The target is a bacterial HMA domain-containing protein.

Target sequence: MIEKTFSVEGMSCGHCKAAVEGELGKLPGVERSNADFETGIVEVRYDEGRVGPEDLKGAIEEAGYEVKA

Starting minibinder: SEEEEAERLLEGLPPDLAAHMRQIHRDVRRLAESEVSERIRRLYRKRIVNAFRAAREEGISDEEFLEFARELFRRREWMLEIIDRAYEEFLQ

The predicted pose of the binder on its target:
Amino acid sequence: MIEKTFSVEGMSCGHCKAAVEGELGKLPGVERSNADFETGIVEVRYDEGRVGPEDLKGAIEEAGYEVKA
Amino acid sequence: SEEEEAERLLEGLPPDLAAHMRQIHRDVRRLAESEVSERIRRLYRKRIVNAFRAAREEGISDEEFLEFARELFRRREWMLEIIDRAYEEFLQ
């Protein structure tokens, strides 16, 4: 298990947090996540053998938010 | 002003939903139509789907929220198209 953080634009409320965490939770190998809309930081703990950073970025974007490169 | 019009509409929403829609409105105001790629359309469609979901949880009818969203973004035809697509997706 490793942890990665993403800087994400456009999150502003608890609904944003729930949407992001919900999409990340659909990925196999994601143990937990925390989307902090006050800072724009999304933290993810995941199994790097089952899911990669591009999959995580994809889930965040599926929730409707842009990951800064 | 557009910002004052938007704020009057947003005052009628539950605070968390209002914050969500306010952020979308601010972000949309910063985009010229020429900057609205398919990627941007997809991102904003998902943000609006999330808004429909949140509105339903707050007890606002789907149709009432649709009318609200269209009024809020009435000045931008490309957003109206996105709202319609989001509504279709939300109902599936």

All structures and binding changes here are computed from predicted interfaces, and none has been measured.

## Round 1: Positions 57 and 60

Problem: Were the binder to carry Glu57 to Leu and Ile60 to Val, how would it fare against the starting design?

Solution: It is predicted to bind better. The starting design has no reliable placement on the target, and neither Leu57, in the binder's third helix, nor Val60, in the following loop, makes a lasting contact. The contacts therefore don't explain the gain, and neither mutation can take sole credit. Both enter the parent sequence, the best design so far, on which each new round builds.

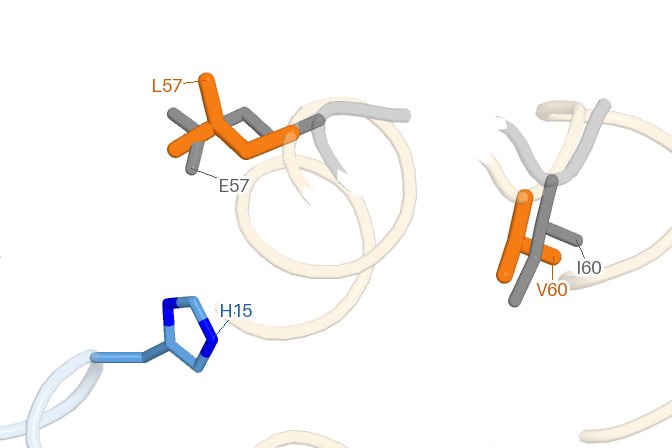
Glu57 to Leu and Ile60 to Val near the target's His15, with old side chains gray, new ones orange and target residues blue. In every panel, a dashed line is a polar contact in that particular model; the text counts only contacts that most of the models share.

## Round 2: Position 58

Problem: Does Glu58 to Leu weaken predicted binding?

Solution: Yes, it does. Glu58, in the binder's third helix, rests against the target's His15 and hydrogen-bonds to it. Leucine cannot make that bond, which may be why the variant has no dependable pose. Glu58 stays.

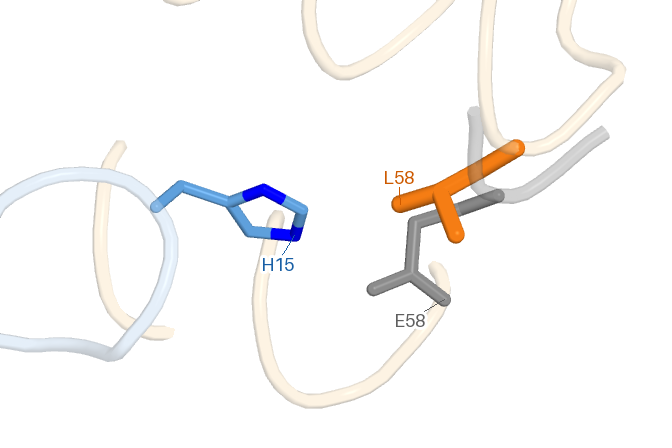
Glu58 to Leu beside the target's His15.

## Round 3: Position 43

Problem: Does Leu43 to Ala do anything to binding at all?

Solution: Yes, it sharply weakens predicted binding. Leu43, also in the third helix, lies against the target's Glu61 and Gly64. Glycine leaves backbone exposed for a nonpolar side chain to cover, and alanine is probably too short to do so. The model cannot place this variant with confidence, and Leu43 remains.

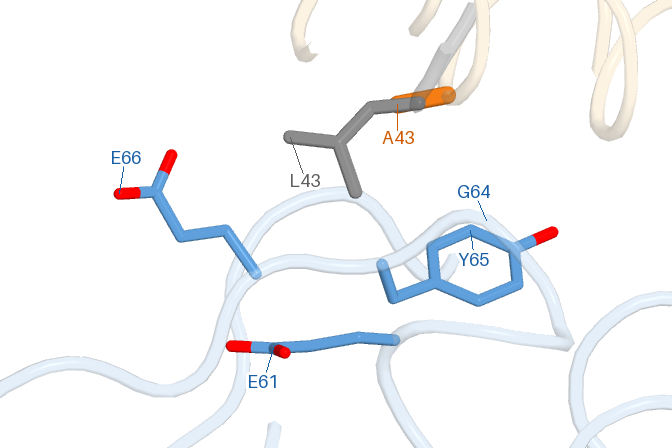
Leu43 to Ala with the target's Glu61, Gly64, Tyr65 and Glu66.

## Round 4: Position 50

Problem: How does binding shift, if at all, with Asn50 to Glu?

Solution: The prediction shifts far downward. Asn50, in the third helix, hydrogen-bonds to the backbone of the target's Ala63, whereas the glutamate variant finds no convincing pose. A longer, negatively charged side chain may fit poorly so close to the target's backbone. The mutation is dropped.

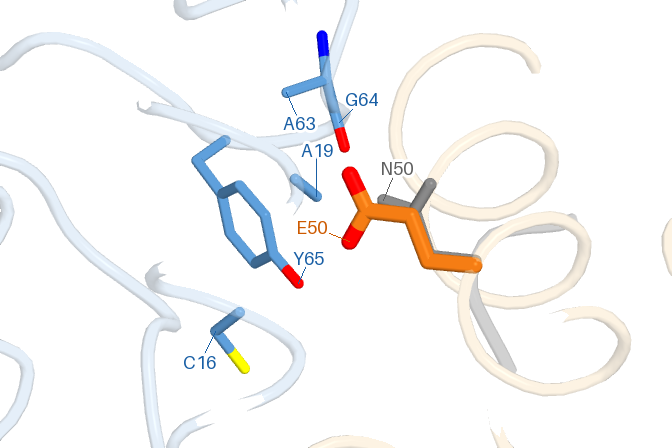
Asn50 to Glu, overlaid on the earlier design's pose, near the target's Ala19, Ala63 and Gly64.

## Round 5: Position 54

Problem: Does the Ala54 to Ser variant show enhanced affinity over the parent sequence?

Solution: No, its predicted affinity is diminished. Ala54, in the third helix, sits against the target's His15, and with serine the pose becomes uncertain. The added hydroxyl may be unwelcome at a close nonpolar contact, and serine also favors a helix less than alanine does. Ala54 is kept.

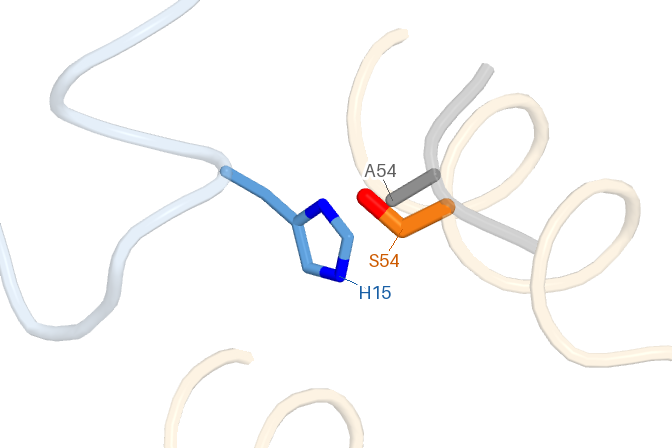
Ala54 to Ser beside the target's His15.

## Round 6: Position 43

Problem: Were the binder to carry Leu43 to Tyr, how would it compare with the parent sequence?

Solution: It would likely bind far worse. Leucine's fit against the target's Glu61 and Gly64 gives way to a complex the model cannot settle. Since both alanine and tyrosine do badly, this spot seems to call for a medium-sized aliphatic side chain. Leu43 stays.

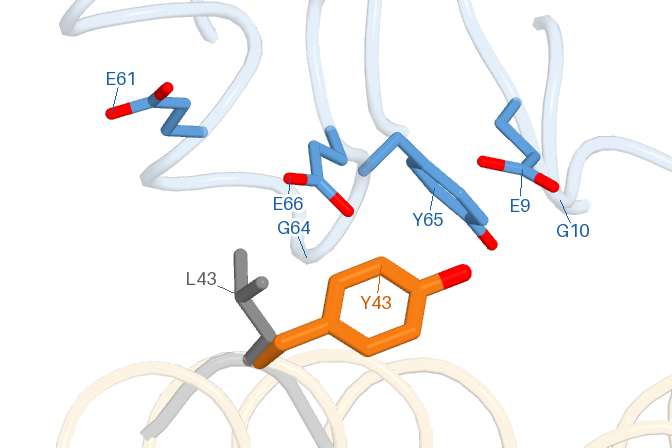
Leu43 to Tyr, overlaid on the earlier design's pose, near the target's Glu61, Gly64, Tyr65 and Glu66.

## Round 7: Position 20

Problem: Does His20 to Met weaken binding?

Solution: No, it greatly strengthens predicted binding. His20, in the binder's second helix, touches the target's Cys13, while Met20 nestles against the target's His15 and Cys16. The binder's Asp16 takes up contact with Cys13, and its Arg47 loses touch with the target's Tyr65. Flexible, nonpolar methionine plausibly molds to this cysteine-bearing patch better than a rigid, polar ring. Met20 joins the parent sequence.

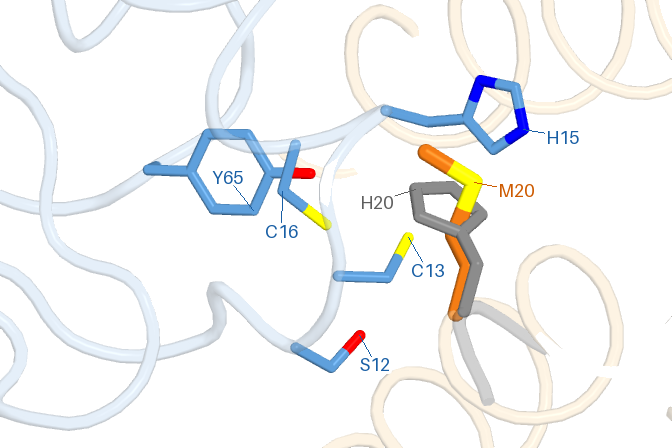
His20 to Met with the target's Ser12, Cys13, His15 and Cys16.

## Round 8: Positions 42 and 46

Problem: Do Arg42 to Asn and Lys46 to Tyr together affect binding at all?

Solution: Yes, they are predicted to weaken it greatly. Both lie in the third helix, where position 42 has no stable contact before or after. Lys46 leans on the target's Glu62 and forms a salt bridge with it; Tyr46 touches Glu61 and Glu62 but offers no charge. Losing positive charge beside this acidic patch is a plausible cause, though the two effects cannot be separated. Neither is kept.

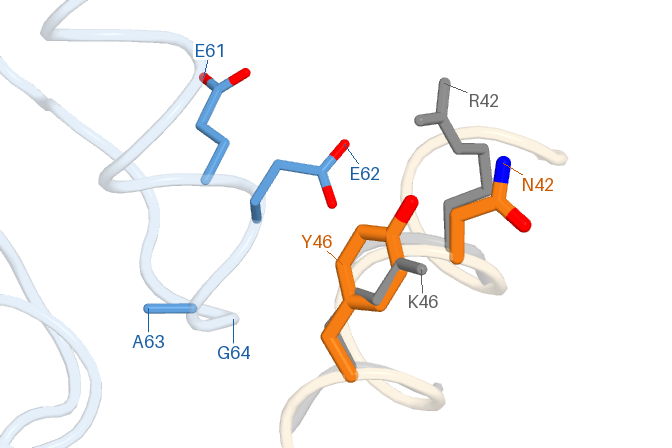
Arg42 to Asn and Lys46 to Tyr near the target's Glu61 and Glu62.

## Round 9: Position 47

Problem: Which way does binding move, if at all, with Arg47 to Met?

Solution: It is computed to fall steeply. Arg47, in the third helix, lies on the target's Gly64 and hydrogen-bonds to the backbone of the target's Gly10. Methionine has much of the length but no hydrogen-bond donor, and the variant has no trustworthy pose. Arginine's polar tip probably matters, and it stays.

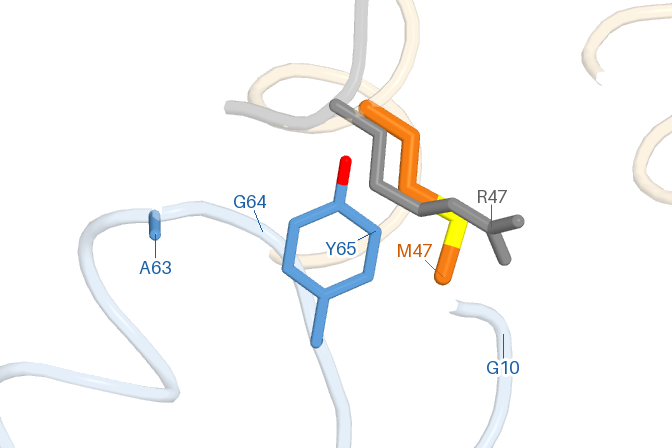
Arg47 to Met with the target's Gly10, Gly64 and Tyr65.

## Round 10: Positions 17 and 20

Problem: Do Leu17 to Trp and Met20 to Ser enhance affinity over the parent sequence?

Solution: No, modelled affinity is much diminished. In the second helix, Leu17 has no regular target contact, while Met20 covers the target's His15 and Cys16. The variant cannot be placed reliably. Serine is probably too small to replace methionine, but bulky tryptophan could also disturb the binder. Both are discarded.

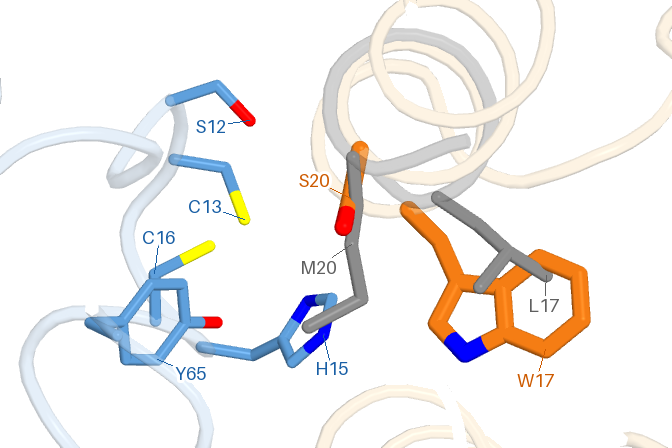
Leu17 to Trp and Met20 to Ser near the target's Cys13, His15 and Cys16.

## Round 11: Position 47

Problem: Were the binder to carry Arg47 to Asn, how would it fare?

Solution: Likely far worse than the parent sequence. Asn47 still touches the target's Gly64 and hydrogen-bonds to its backbone, but the bond to Gly10 is gone. The binder's Gln23 also leaves the target's Ser12, while its Leu57 meets His15. Taken with methionine, this suggests the position needs length and a charged, hydrogen-bonding tip together. Arg47 remains.

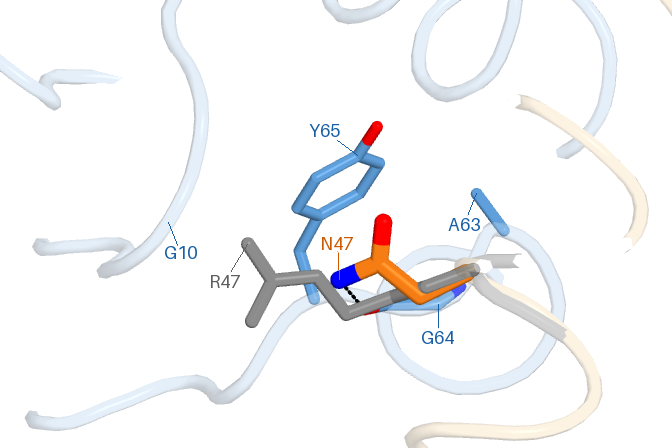
Arg47 to Asn with the target's Gly10, Gly64 and Tyr65.

## Round 12: Positions 16 and 31

Problem: Do Asp16 to His and Leu31 to Glu weaken binding?

Solution: Yes, in the prediction they do. Asp16, in the binder's second helix, rests on the target's Cys13, whereas His16 only grazes Cys13 and His15. Position 31, in a binder loop, makes no lasting contact either way. Met20 gains contact with the target's Cys13 and Arg47 with its Tyr65, without offsetting the loss. A looser fit at 16 may contribute, but either mutation could be responsible, and both are dropped.

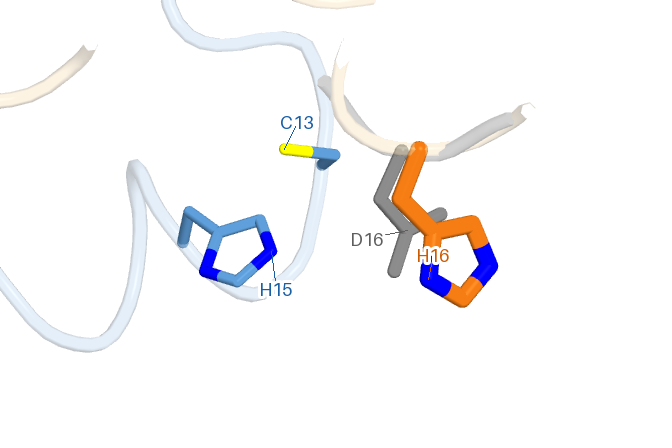
Asp16 to His beside the target's Cys13 and His15.

## Round 13: Positions 43 and 58

Problem: Do Leu43 to Lys and Glu58 to Val make any difference to binding?

Solution: Yes, predicted binding is much weaker. Leu43 lies against the target's Glu61, Gly64 and Glu66; lysine keeps Gly64 and forms a salt bridge with Glu66, but gives up Glu61. Val58 merely brushes the target's His15, losing glutamate's hydrogen bond. The binder's Arg47 picks up Tyr65. The new contacts apparently cannot repay the losses at two positions already shown to be sensitive, so the parent sequence stands.

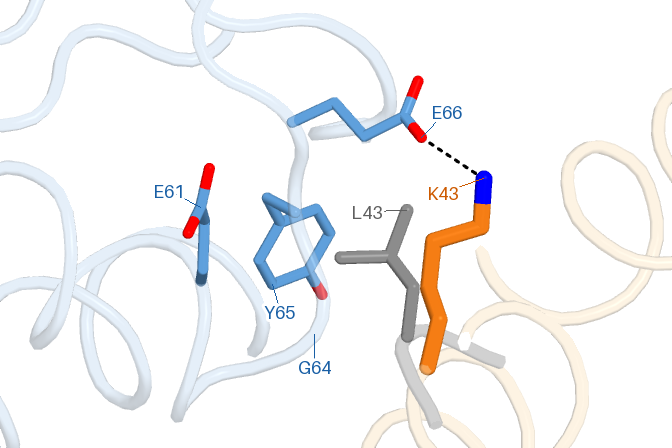
Leu43 to Lys with the target's Glu61, Gly64, Tyr65 and Glu66.

## Round 14: Positions 16 and 42

Problem: How does binding shift, if at all, with Asp16 to Tyr and Arg42 to Lys?

Solution: It shifts far downward in the model. Asp16's contact with the target's Cys13 gives way to an uncertain pose. Arg42 has no consistent contact here and lysine preserves its charge, so the large ring at 16 is the likelier cause, though it is not tested alone. Neither mutation is retained.

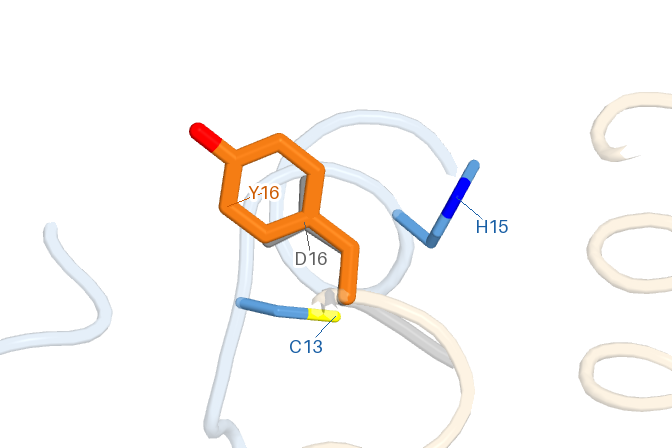
Asp16 to Tyr beside the target's Cys13 and His15.

## Round 15: Positions 87 and 88

Problem: Does the variant with Tyr87 to Arg and Glu88 to Arg show enhanced affinity?

Solution: No, predicted affinity is comparable. Both positions, in the binder's fifth helix, stay clear of the target before and after, although Leu57 gains contact with the target's His15. Positive charge this far from the interface seems to matter little. The parent sequence is unchanged.

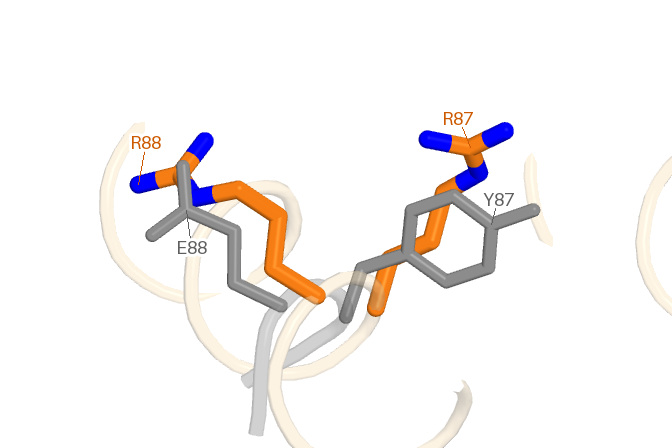
Tyr87 to Arg and Glu88 to Arg, with no target residue near enough to draw.

## Round 16: Positions 17 and 20

Problem: Were the binder to carry Leu17 to His and Met20 to Ala, how would it compare with the parent sequence?

Solution: It would likely bind far worse, and no clear pose emerges. Alanine probably cannot reach across the target's His15 and Cys16 as methionine does. This echoes round 10, but Leu17, which has no lasting target contact, again changes too and could share the blame. Leu17 and Met20 stay.

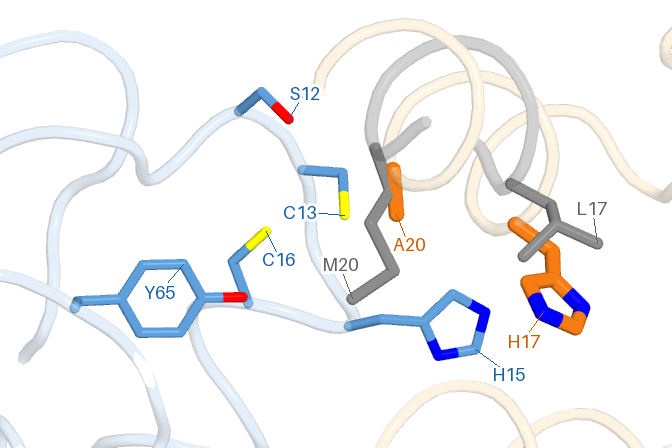
Leu17 to His and Met20 to Ala near the target's Cys13, His15 and Cys16.

## Round 17: Position 16

Problem: Does Asp16 to Ile weaken binding?

Solution: Yes, it is expected to. Ile16 keeps aspartate's contact with the target's Cys13 and adds His15, while the binder's Arg47 gains Tyr65 and its Leu57 gains His15. These extra contacts don't explain the decline. Together with the histidine and tyrosine variants, it hints that a small, acidic side chain suits this spot. Asp16 is kept.

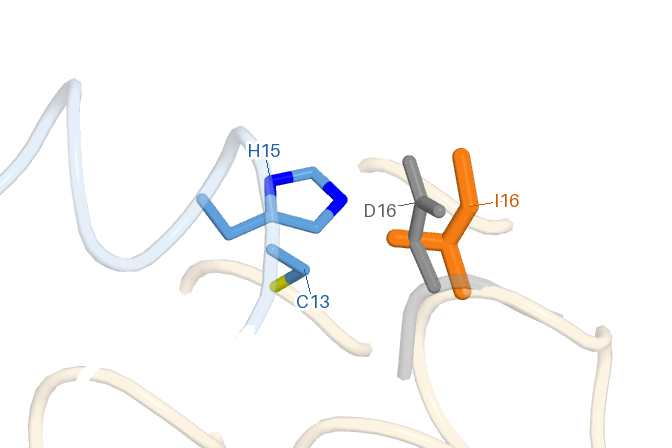
Asp16 to Ile beside the target's Cys13 and His15.

## Round 18: Position 50

Problem: Does Asn50 to Gly do anything to binding at all?

Solution: Yes, it strengthens predicted binding. Asn50 touches the target's Ala19 and hydrogen-bonds to the backbone of its Ala63, and glycine gives up both. However, the binder's Arg42 gains a salt bridge with the target's Glu62, and Arg47 moves its hydrogen bond from the target's Gly10 to the Gly64 backbone while settling against Tyr65. Removing the side chain may let the helix seat better, which also fits the poor showing of the larger glutamate. Gly50 enters the parent sequence.

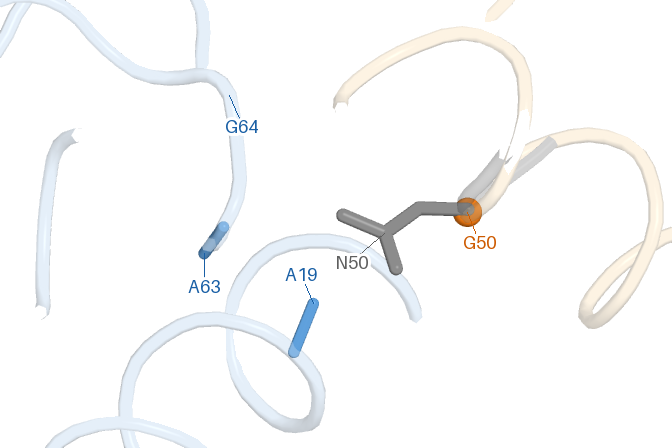
Asn50 to Gly near the target's Ala19, Ala63 and Gly64.

## Round 19: Positions 39 and 46

Problem: Which way does binding move, if at all, with Arg39 to Tyr and Lys46 to Gly?

Solution: The prediction drops sharply. Arg39, in the third helix, trades its salt bridge with the target's Glu66 for tyrosine's packing and hydrogen bond with Glu61. Gly46 only skims the target's Glu62, Ala63 and Gly64, losing lysine's salt bridge to Glu62. The binder's Arg42 loses its bridge too, Arg47's hydrogen bond returns to Gly10, and Met20 gains the target's Cys13. The lost charge pairing probably drives the fall, though neither mutation is isolated. Both are dropped.

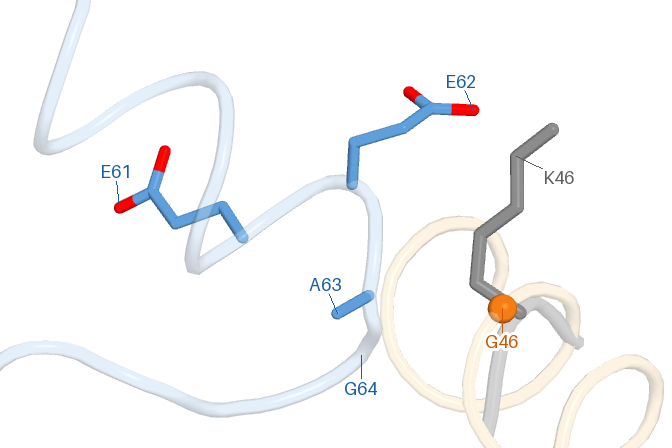
Lys46 to Gly with the target's Glu61, Glu62, Ala63 and Gly64.

## What this target wants

The best design comes from round 18 and carries His20 to Met, Asn50 to Gly, Glu57 to Leu and Ile60 to Val. It is predicted to bind far better than the start, with a confidently modelled interface.

Final sequence: SEEEEAERLLEGLPPDLAAMMRQIHRDVRRLAESEVSERIRRLYRKRIVGAFRAARLEGVSDEEFLEFARELFRRREWMLEIIDRAYEEFLQ

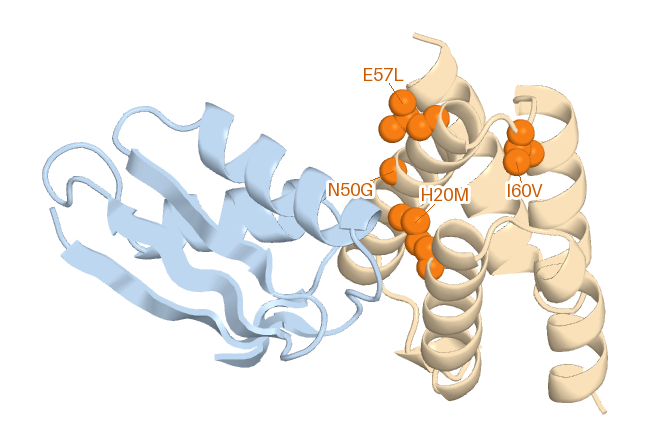
The whole final complex, with the target pale blue, the binder pale orange and side chains that differ from the start as orange spheres.

Along the binder's third helix, the predictions favor positive charges facing the target's glutamates: Arg39 for Glu66, and Arg42 and Lys46 for Glu62. They favor medium-sized, nonpolar Leu43 against the target's Glu61, Gly64 and Tyr65, long Arg47 bonding to the Gly64 backbone, and glycine at 50. Around the target's His15, they favor small Ala54 and hydrogen-bonding Glu58, with Leu57 alongside.

On the second helix, they favor flexible, nonpolar Met20 against the target's Cys16 and small, acidic Asp16 against its Cys13. The backbones of the binder's Ala19 and Met20 hydrogen-bond to the target's Ser12, and Gln23 rests on Gly10 and Ser12.

The predictions argue against shrinking or enlarging Leu43, replacing Arg47, putting glutamate at 50 or serine at 54, and making 58 or 16 nonpolar. On the evidence of paired mutations only, they also disfavor removing the charges that face the glutamates, shortening Met20 or placing a ring at 16.